A tyrosine stands in a loop of FliW, a flagellar assembly factor from Alicyclobacillaceae, and all three binding loops (CDRs) of the starting nanobody meet it. Every structure and outcome here is computed; none is measured.

Target: MLIHTTRFGNLEVGDQQVLTFPKGLPGFEDLKRYVMIELEEYQPFLFMQSLEDPDLTFILMDPYPYVSDYPNRDTIRKEAGWDTVETGHILVRVIATIARNGVITLNLLAPILIHTRNNTGEQVILHAFNHLSFRYPLVMTCLKESTEVQGSCSY

Starting nanobody: DVQLVESGGGLVHPGGSLRLSCAASGRTSGLAGMGWFRQAPGKDREFVAAIILLLEVEYYADSVQGRFTISRDNDKNSVYLQMNSLKPEDTAVYYCAALRKLSKTFGPEKFDYWGRGTQVTVSS

Here is the predicted structure of the unmutated complex.
């Protein structure tokens, strides 16, 4: 199908690419269908574009390369009530938020789980892990030692 | 390849404003960011501002923070630099630059493509 998006322009989306969130996302419960957009130049970020709201895009990341003590998939599976889903068929993604000053934060407390066999998803809150931040900072730094650049960017 | 074309430079009195434009053409789908550098006579090229295109994150040099604003137009593969409260020390050739991959730093060596530059002169 052809969809219009504010961020990406026009996209052609096959039925097998549709991710369905039966409960929606908190704050966006009426929006149930999304597509994942992966662009090499934007790694490690992924984009989750609503098929129903052209203006709504979530920025996602895999938390495991960046957060050393993040709960494993089996633990998250049990917390989410996904006991009948094999752990190997579950992807864990977290929402990244970008502040005006360029600081990127991750919502570690409320990951998005994706069932890779049926292309469904759910955002879950890890209540047993209340030490996890919903605003975990990723550090982006400018090269201060470069004599040719007076730019500043740090969190 | 990517080609970058600047416009909007000129002569302005101190305290005035200018708006620079940079249009990108060619293989633009692979760009992650665009930005501005400037070079005054006898000085090194210095970073002014950059935007990470699809993340819409803006970065500024300390010397221009609060006076300059970078923005983009997705439909035209263009970025703009709104320059307010201009000072004589802002006088330089302003270069548009683009990068293909996300970077934690904005040194000139990180930028893959460069425009020819546009002159900005701030003089009474």
């Amino acid at each position: 199908m052809l969809i219009h998006t504010t961020r990406f322009g026009n996209l052609e989306v096959g039925d097998q690419q549709v991710l369905t969130f039966p409960k929606g996302l908190p704050g966006f419960e009426d929006l149930k269908r999304y597509v994942m957009i992966e662009l090499e130049e934007y790694q490690p970020f992924l984009f989750m574009q609503s098929l129903e709201d052209p203006d709504l895009t979530f920025i996602l990341m895999d938390p495991y390369p960046y957060v050393s003590d993040y709960p494993n998939r089996d633990t998250i599976r049990k917390e989410a009530g996904w006991d009948t889903v094999e752990t190997g068929h579950i992807l864990v993604r977290v929402i990244a938020t970008i502040a005006r000053n360029g600081v990127i934060t991750l919502n570690l407390l409320a990951p998005i789980l994706i069932h890779t066999r049926n292309n469904t998803g759910e955002q879950v809150i890890l209540h047993a892990f209340n030490h996890l931040s919903f605003r975990y900072p990723l550090v982006m730094t400018c090269l201060k030692e470069s004599t040719e650049v007076q730019g500043s960017c740090s969190y | 390849d990517v080609q970058l074309v600047e416009s909007g430079g000129g002569l302005v009195h101190p305290g005035g404003s200018l708006r620079l434009s940079c249009a990108a053409s060619g293989r633009t789908s692979g760009l992650a960011g665009m930005g501005w550098f400037r070079q005054a006579p006898g000085k090194d090229r210095e970073f002014v501002a950059a935007i990470i295109l699809l993340l819409e994150v803006e970065y500024y040099a300390d010397s221009v923070q609060g006076r300059f604003t970078i923005s983009r137009d997705n439909d035209k593969n263009s970025v703009y630099l709104q320059m307010n409260s201009l000072k004589p020390e802002d006088t330089a050739v302003y270069y548009c630059a683009a990068l293909r991959k996300l970077s934690k730093t904005f040194g000139p060596e990180k930028f893959d493509y460069w425009g020819r530059g546009t002159q900005v002169t701030v003089s009474s």

Numbering runs sequentially along each chain, not by an antibody scheme. The tyrosine is target Y42, which forms a hydrophobic patch with F8, F45, F47, I59 and I98. Binder L54, L55, V57 and L102 rest on this patch. All edits are to the binder.

## Variant 1

Q: L53→N + L54→T makes two CDR2 leucines polar. L53 grazes target Y42, while L54 lies against target F8, Y42 and F47 and hydrogen-bonds through its backbone to R7 and Y42. Does the variant hold on more tightly?

A: Seemingly not; its predicted grip loosens greatly, and no reliable pose emerges. Lost hydrophobic contact at position 54 is the likeliest cause, though the edits are not separated.

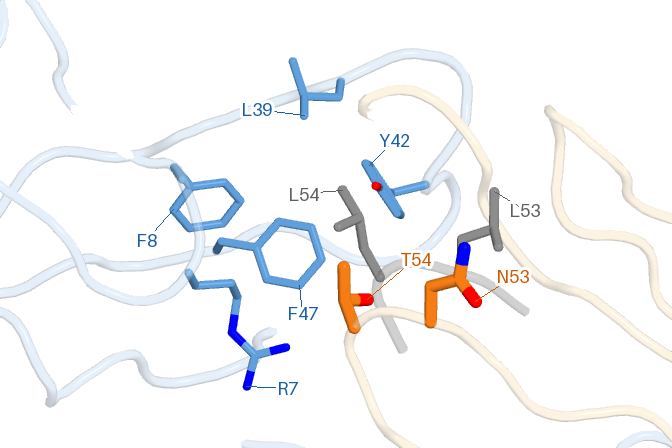
L53→N + L54→T near target F8, Y42 and F47, with old side chains gray, new ones orange and target residues blue. The close-ups each come from a single predicted structure, whose polar contacts are dashed; a bond that most other predictions lack is treated as absent in the text.

## Variant 2

Q: In CDR2, Y59 only brushes target G102 and M140. Does Y59→W improve or worsen binding?

A: It improves predicted binding and is kept. W59 lies against target N101, G102 and M140 and hydrogen-bonds to the N101 backbone. Binder E58 and Y60 also gain bonds to N101, and Y60 meets target R100. The broader ring probably covers surface that tyrosine hardly reaches.

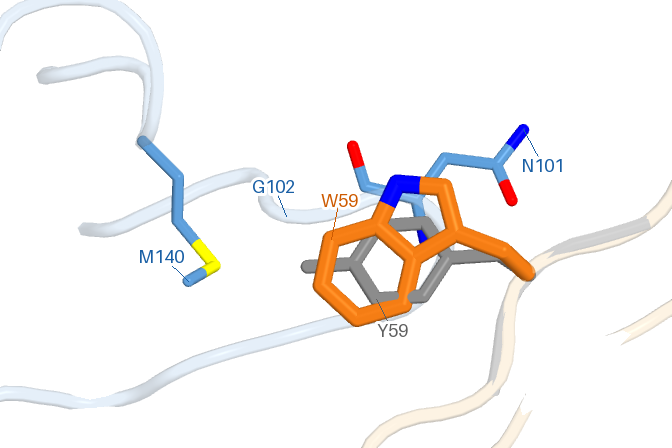
Y59→W near target N101, G102 and M140, with the old binder laid onto the new pose.

## Variant 3

Q: L31 in CDR1 skims target Y42, and L55 in CDR2 nestles among target Y42, F45, F47, I59 and I98. Would L31→E + L55→W count as affinity-maturing?

A: No, predicted affinity erodes sharply, leaving no trustworthy pose. Tryptophan may crowd the patch, and glutamate may bring an unwelcome charge beside it.

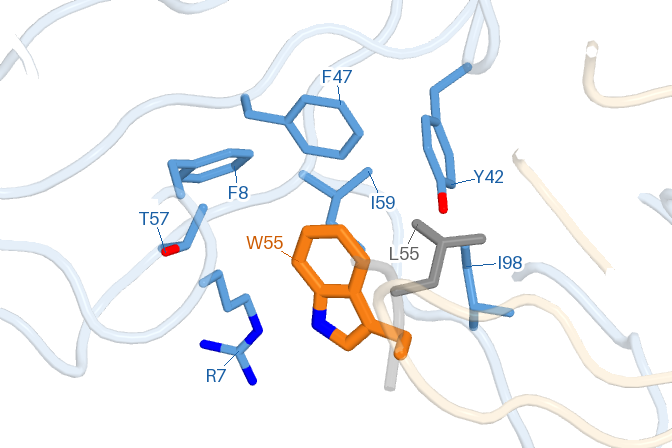
L55→W among target Y42, F47, I59 and I98.

## Variant 4

Q: A32 in CDR1 hydrogen-bonds through its backbone to target Y42. Does A32→V enhance affinity over the best design so far?

A: Yes, computed affinity is enhanced, and the edit carries forward. V32 retains the bond and adds contact with target E41 and Y42. Its extra methyl groups plausibly fill space that alanine leaves empty.

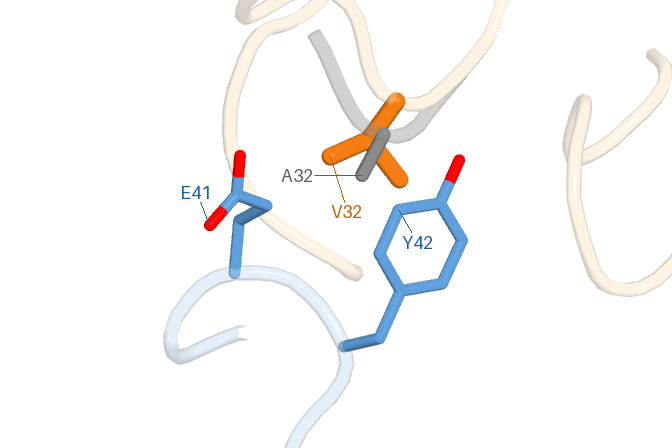
A32→V beside target E41 and Y42.

## Variant 5

Q: In CDR2, E56 forms a salt bridge with target R7, and W59 covers target N101, G102 and M140. In CDR3, K104 touches target T141 and bonds to the L143 backbone. Does E56→D + W59→Y + K104→R tighten the hold?

A: Seemingly not; the modelled grip loosens. D56 keeps the bridge and R104 adds one to target E145, but Y59 loses the M140 contact and the bond to N101. That reversal of variant 2 probably outweighs any gain.

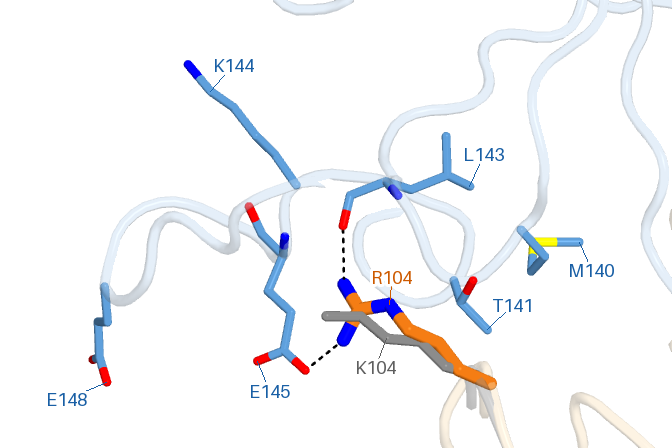
K104→R near target T141, L143 and E145.

## Variant 6

Q: G30, I52 and S103, one in each CDR, lightly touch target E41, Y42 and M140, respectively. Does G30→E + I52→K + S103→D improve or worsen binding?

A: It greatly worsens predicted binding, and the nanobody cannot be placed with confidence. E30 may repel target E41, and the other charges may be costly to bury near hydrophobic side chains. No single edit can be blamed.

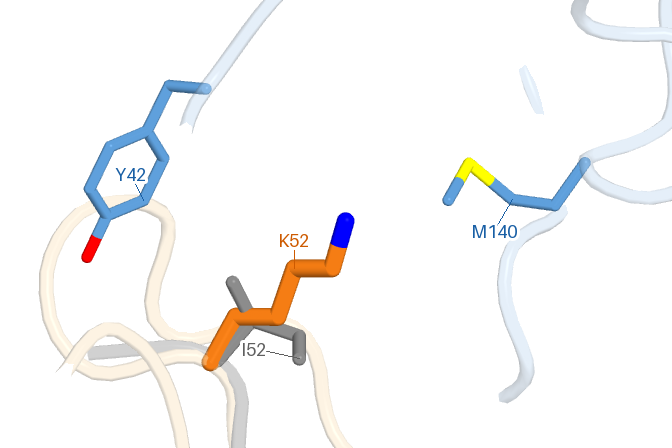
I52→K near target Y42 and M140, with the variant laid onto the earlier design's pose.

## Variant 7

Q: L55→W now comes alone, replacing the leucine that meets target Y42, F45, F47, I59 and I98. Would it mature affinity?

A: No, expected affinity falls steeply. W55 reaches the same residues, but binder V32 and L54 lose their backbone bonds to target Y42, and L54 also loses its bond to R7. New bonds to target N101 and E41 do not compensate. The bulky ring appears to push the neighboring backbone out of position.

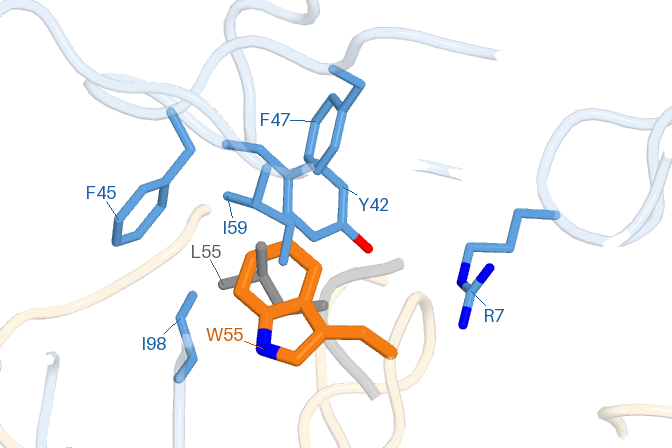
L55→W against target Y42, F45, F47, I59 and I98.

## Variant 8

Q: E56→Q removes the CDR2 charge that pairs with target R7. Is affinity enhanced over the best design so far?

A: No, predicted affinity is comparable, so E56 stays. Q56 still rests against R7 without the salt bridge, suggesting that the charge pair adds little, as is common where water competes for both partners.

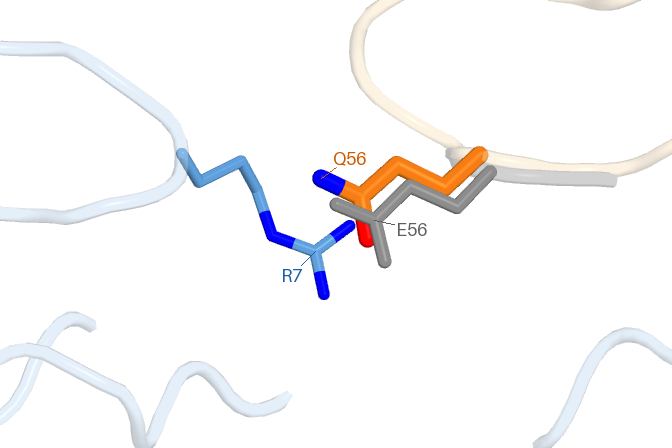
E56→Q beside target R7.

## Variant 9

Q: L102 in CDR3 leans on target Y42, F45 and M140. Does the L102→M variant hold on more tightly?

A: Seemingly not; its computed grip stays similar, and leucine is retained. M102 keeps Y42 and F45 but gives up M140. A flexible hydrophobic chain of similar size apparently serves the two rings about as well.

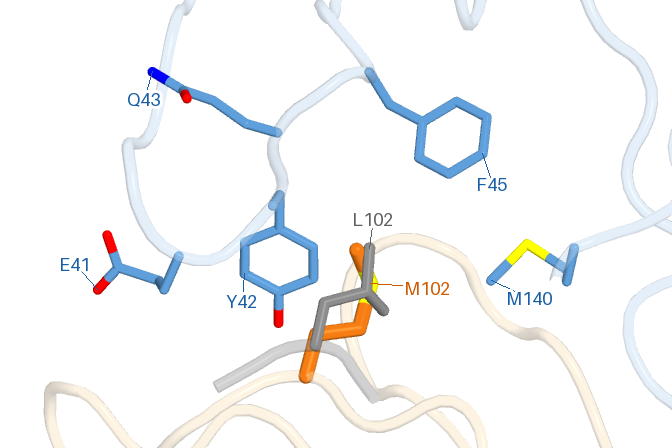
L102→M near target Y42, F45 and M140.

## Variant 10

Q: E56→W + V57→F puts two aromatics into CDR2, where E56 pairs with target R7 and V57 touches target I98. Does binding improve or worsen?

A: Modelled binding worsens. W56 contacts R7 without a salt bridge, and F57 reaches target I98, G102 and I104. The pose shifts: despite some new contacts, binder L55 leaves I98, and binder E58 and W59 lose contacts with target N101. The added bulk probably displaces the loop.

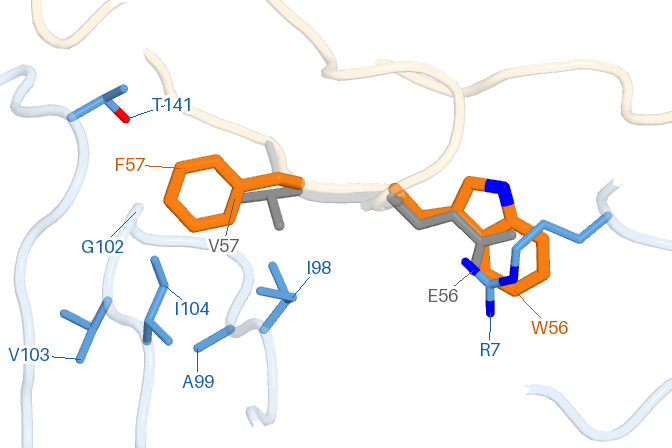
E56→W + V57→F near target R7, I98, G102 and I104, with the old binder laid onto the new pose.

## Variant 11

Q: Binder V32 sits against target E41 and Y42, binder I52 grazes Y42, and binder R100 in CDR3 grazes E41. Would V32→I + I52→P + R100→K be affinity-maturing?

A: No, it severely erodes predicted affinity, with no dependable pose. Proline is the chief suspect, since it restricts the backbone and could distort CDR2, but the other edits may contribute.

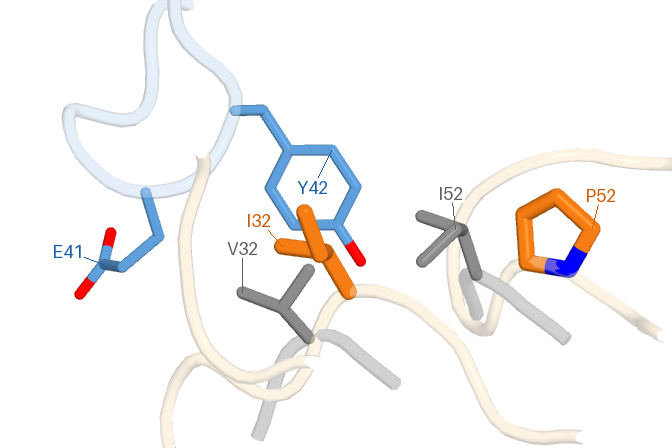
V32→I + I52→P near target E41 and Y42.

## Variant 12

Q: L55→F places a smaller aromatic than tryptophan where leucine meets target Y42, F45, F47, I59 and I98. Does it enhance affinity?

A: No, computed affinity is greatly diminished. F55 touches the same residues, and only the contact between binder Y60 and target R100 disappears, which hardly explains so large a drop. A rigid, flat ring may fit here less well than leucine.

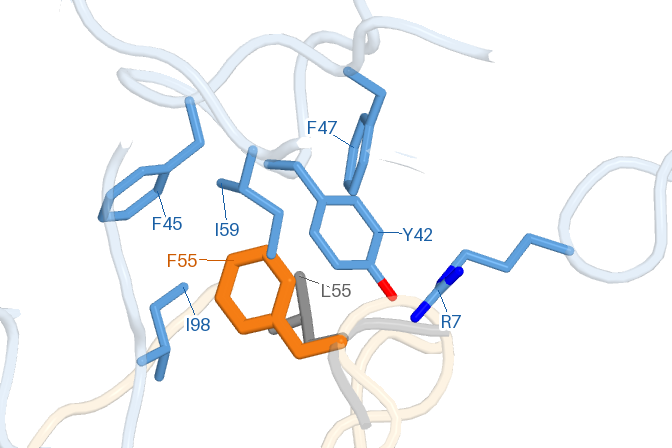
L55→F among target Y42, F45, F47, I59 and I98.

## Variant 13

Q: Binder L31 skims target Y42, L55 occupies the hydrophobic patch, and K104 engages target T141 and L143. Does L31→I + L55→I + K104→N give a tighter hold?

A: Seemingly not; the predicted grip loosens. I31 remains marginal, I55 misses target I59, and N104 loses the bond to the L143 backbone. Binder Y60 also leaves target R100. Reduced reach at position 55, 104 or both could be responsible.

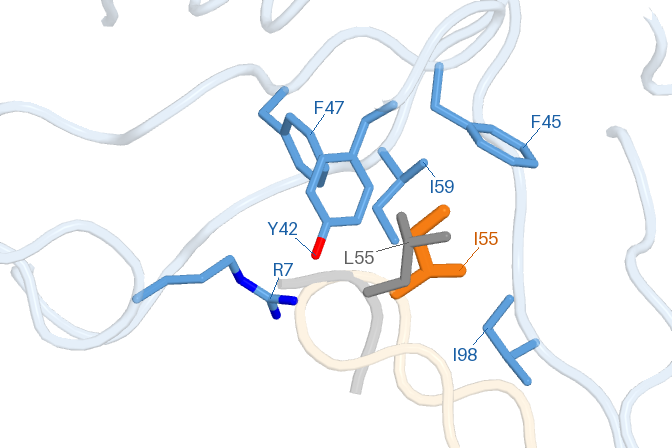
L55→I near target Y42, F45, F47, I59 and I98.

## Variant 14

Q: Binder L54 contacts target R7, F8, Y42 and F47, with backbone bonds to R7 and Y42. Does the isomer swap L54→I improve or worsen binding?

A: It worsens expected binding. I54 preserves those contacts, but its neighbor L55 loses target I59. Branching closer to the backbone may nudge the loop enough to unseat that leucine.

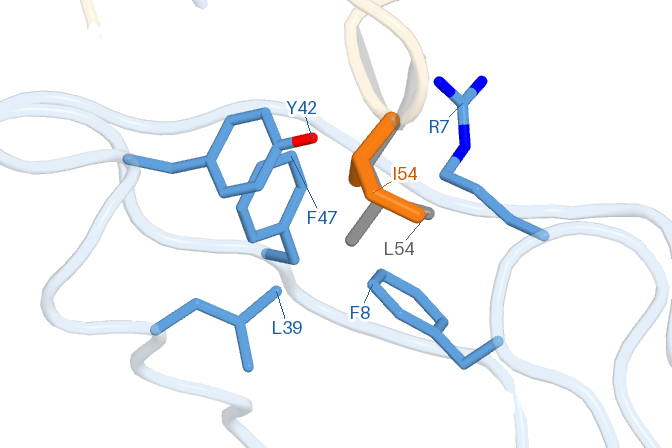
L54→I beside target R7, F8, Y42 and F47.

## Variant 15

Q: L54→G removes the side chain lying against target R7, F8, Y42 and F47. Would this mature affinity?

A: No, modelled affinity drops heavily, and no convincing pose remains. Glycine can still make backbone bonds, so the likely causes are lost hydrophobic contact and a floppier loop, in keeping with variant 1.

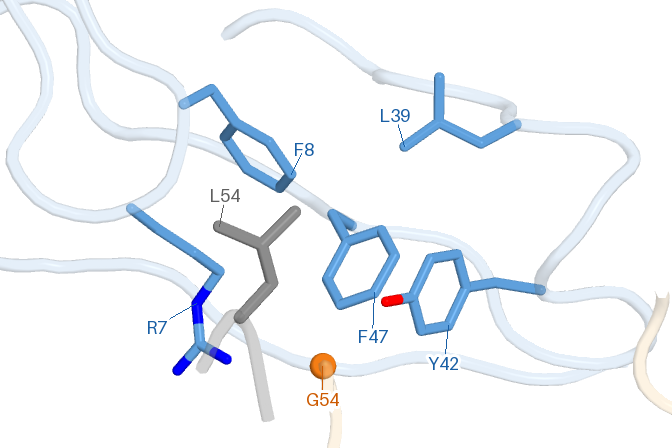
L54→G near target R7, F8, Y42 and F47.

## Variant 16

Q: Binder V57 touches target I98. In CDR3, K104 meets target T141 and the L143 backbone, while K110 has no lasting contact. Does V57→A + K104→R + K110→E enhance affinity over the best design so far?

A: Yes, predicted affinity is enhanced, and all three edits are kept. A57 still touches I98, and E110 remains unengaged. R104 bonds to the T141 backbone and forms salt bridges with target E145 and E148. Arginine plausibly suits this acidic stretch, but it is never tested alone and also appears in the weaker variant 5.

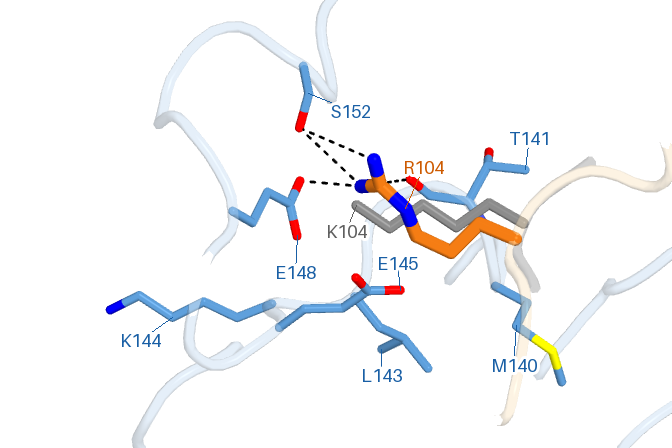
K104→R near target T141, E145 and E148.

## Variant 17

Q: In CDR2, L53 grazes target Y42, and W59 lies against target N101, G102 and M140. Does the L53→F + W59→L variant hold on more tightly?

A: Seemingly yes; the computed grip tightens, and both edits are kept. F53 still only grazes Y42, while L59 meets target G102, M140 and T141. Binder E58 and Y60 release target N101, and Y60 leaves R100, but binder I52 and L55 gain contact with M140, and E56 settles against target R7. Closer packing around M140 may outweigh the lost bonds, though neither edit is isolated.

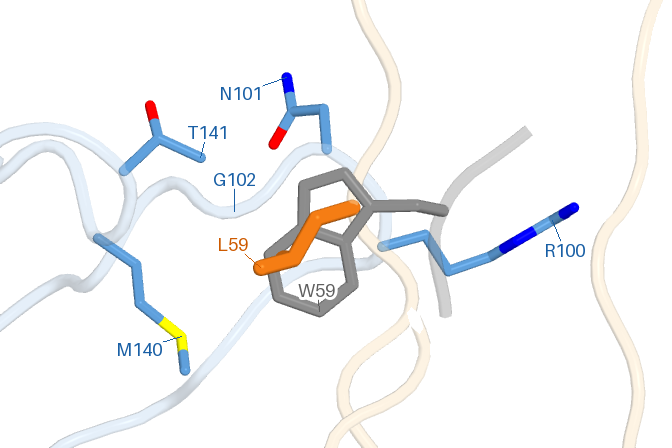
W59→L near target N101, G102, M140 and T141.

## What the target wants

The best design overall is variant 17, which carries A32→V + L53→F + V57→A + Y59→L + K104→R + K110→E. It is predicted to bind far better than the start, with a confidently modelled interface.

Final nanobody: DVQLVESGGGLVHPGGSLRLSCAASGRTSGLVGMGWFRQAPGKDREFVAAIIFLLEAELYADSVQGRFTISRDNDKNSVYLQMNSLKPEDTAVYYCAALRKLSRTFGPEEFDYWGRGTQVTVSS

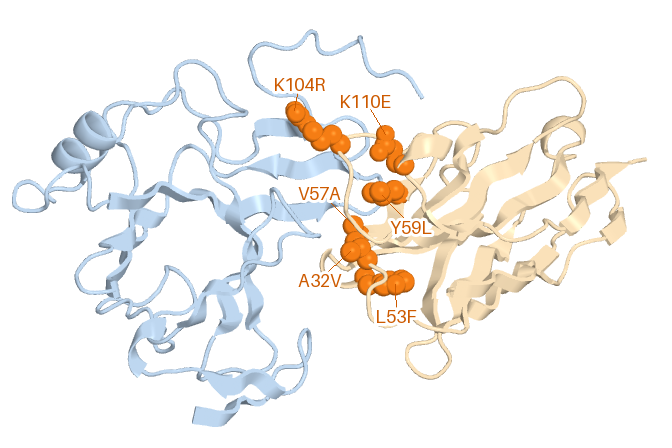
The whole final complex, with the target pale blue, the binder pale orange and side chains that differ from the start as orange spheres.

The predictions favor leucine at binder positions 54 and 55, seated on the hydrophobic patch around target Y42 and F47. Every replacement tried there fares worse, even when it touches the same residues. Valine at binder position 32 adds packing while preserving a backbone bond to Y42, and either leucine or methionine serves at 102.

Around this core, they favor a hydrophobic residue at binder position 59 that reaches target M140, as tryptophan and leucine both do. Alanine at 57 and arginine at 104, the latter facing target E145 and E148, are supported only as part of a combined edit. Binder position 56 accepts glutamate or glutamine beside target R7.

The predictions disfavor aromatics at binder position 55 and glycine or isoleucine at 54. On the less certain evidence of combined edits, they also argue against polar residues at 53 and 54, paired aromatics at 56 and 57, proline at 52, and new charges at the rim of the hydrophobic patch.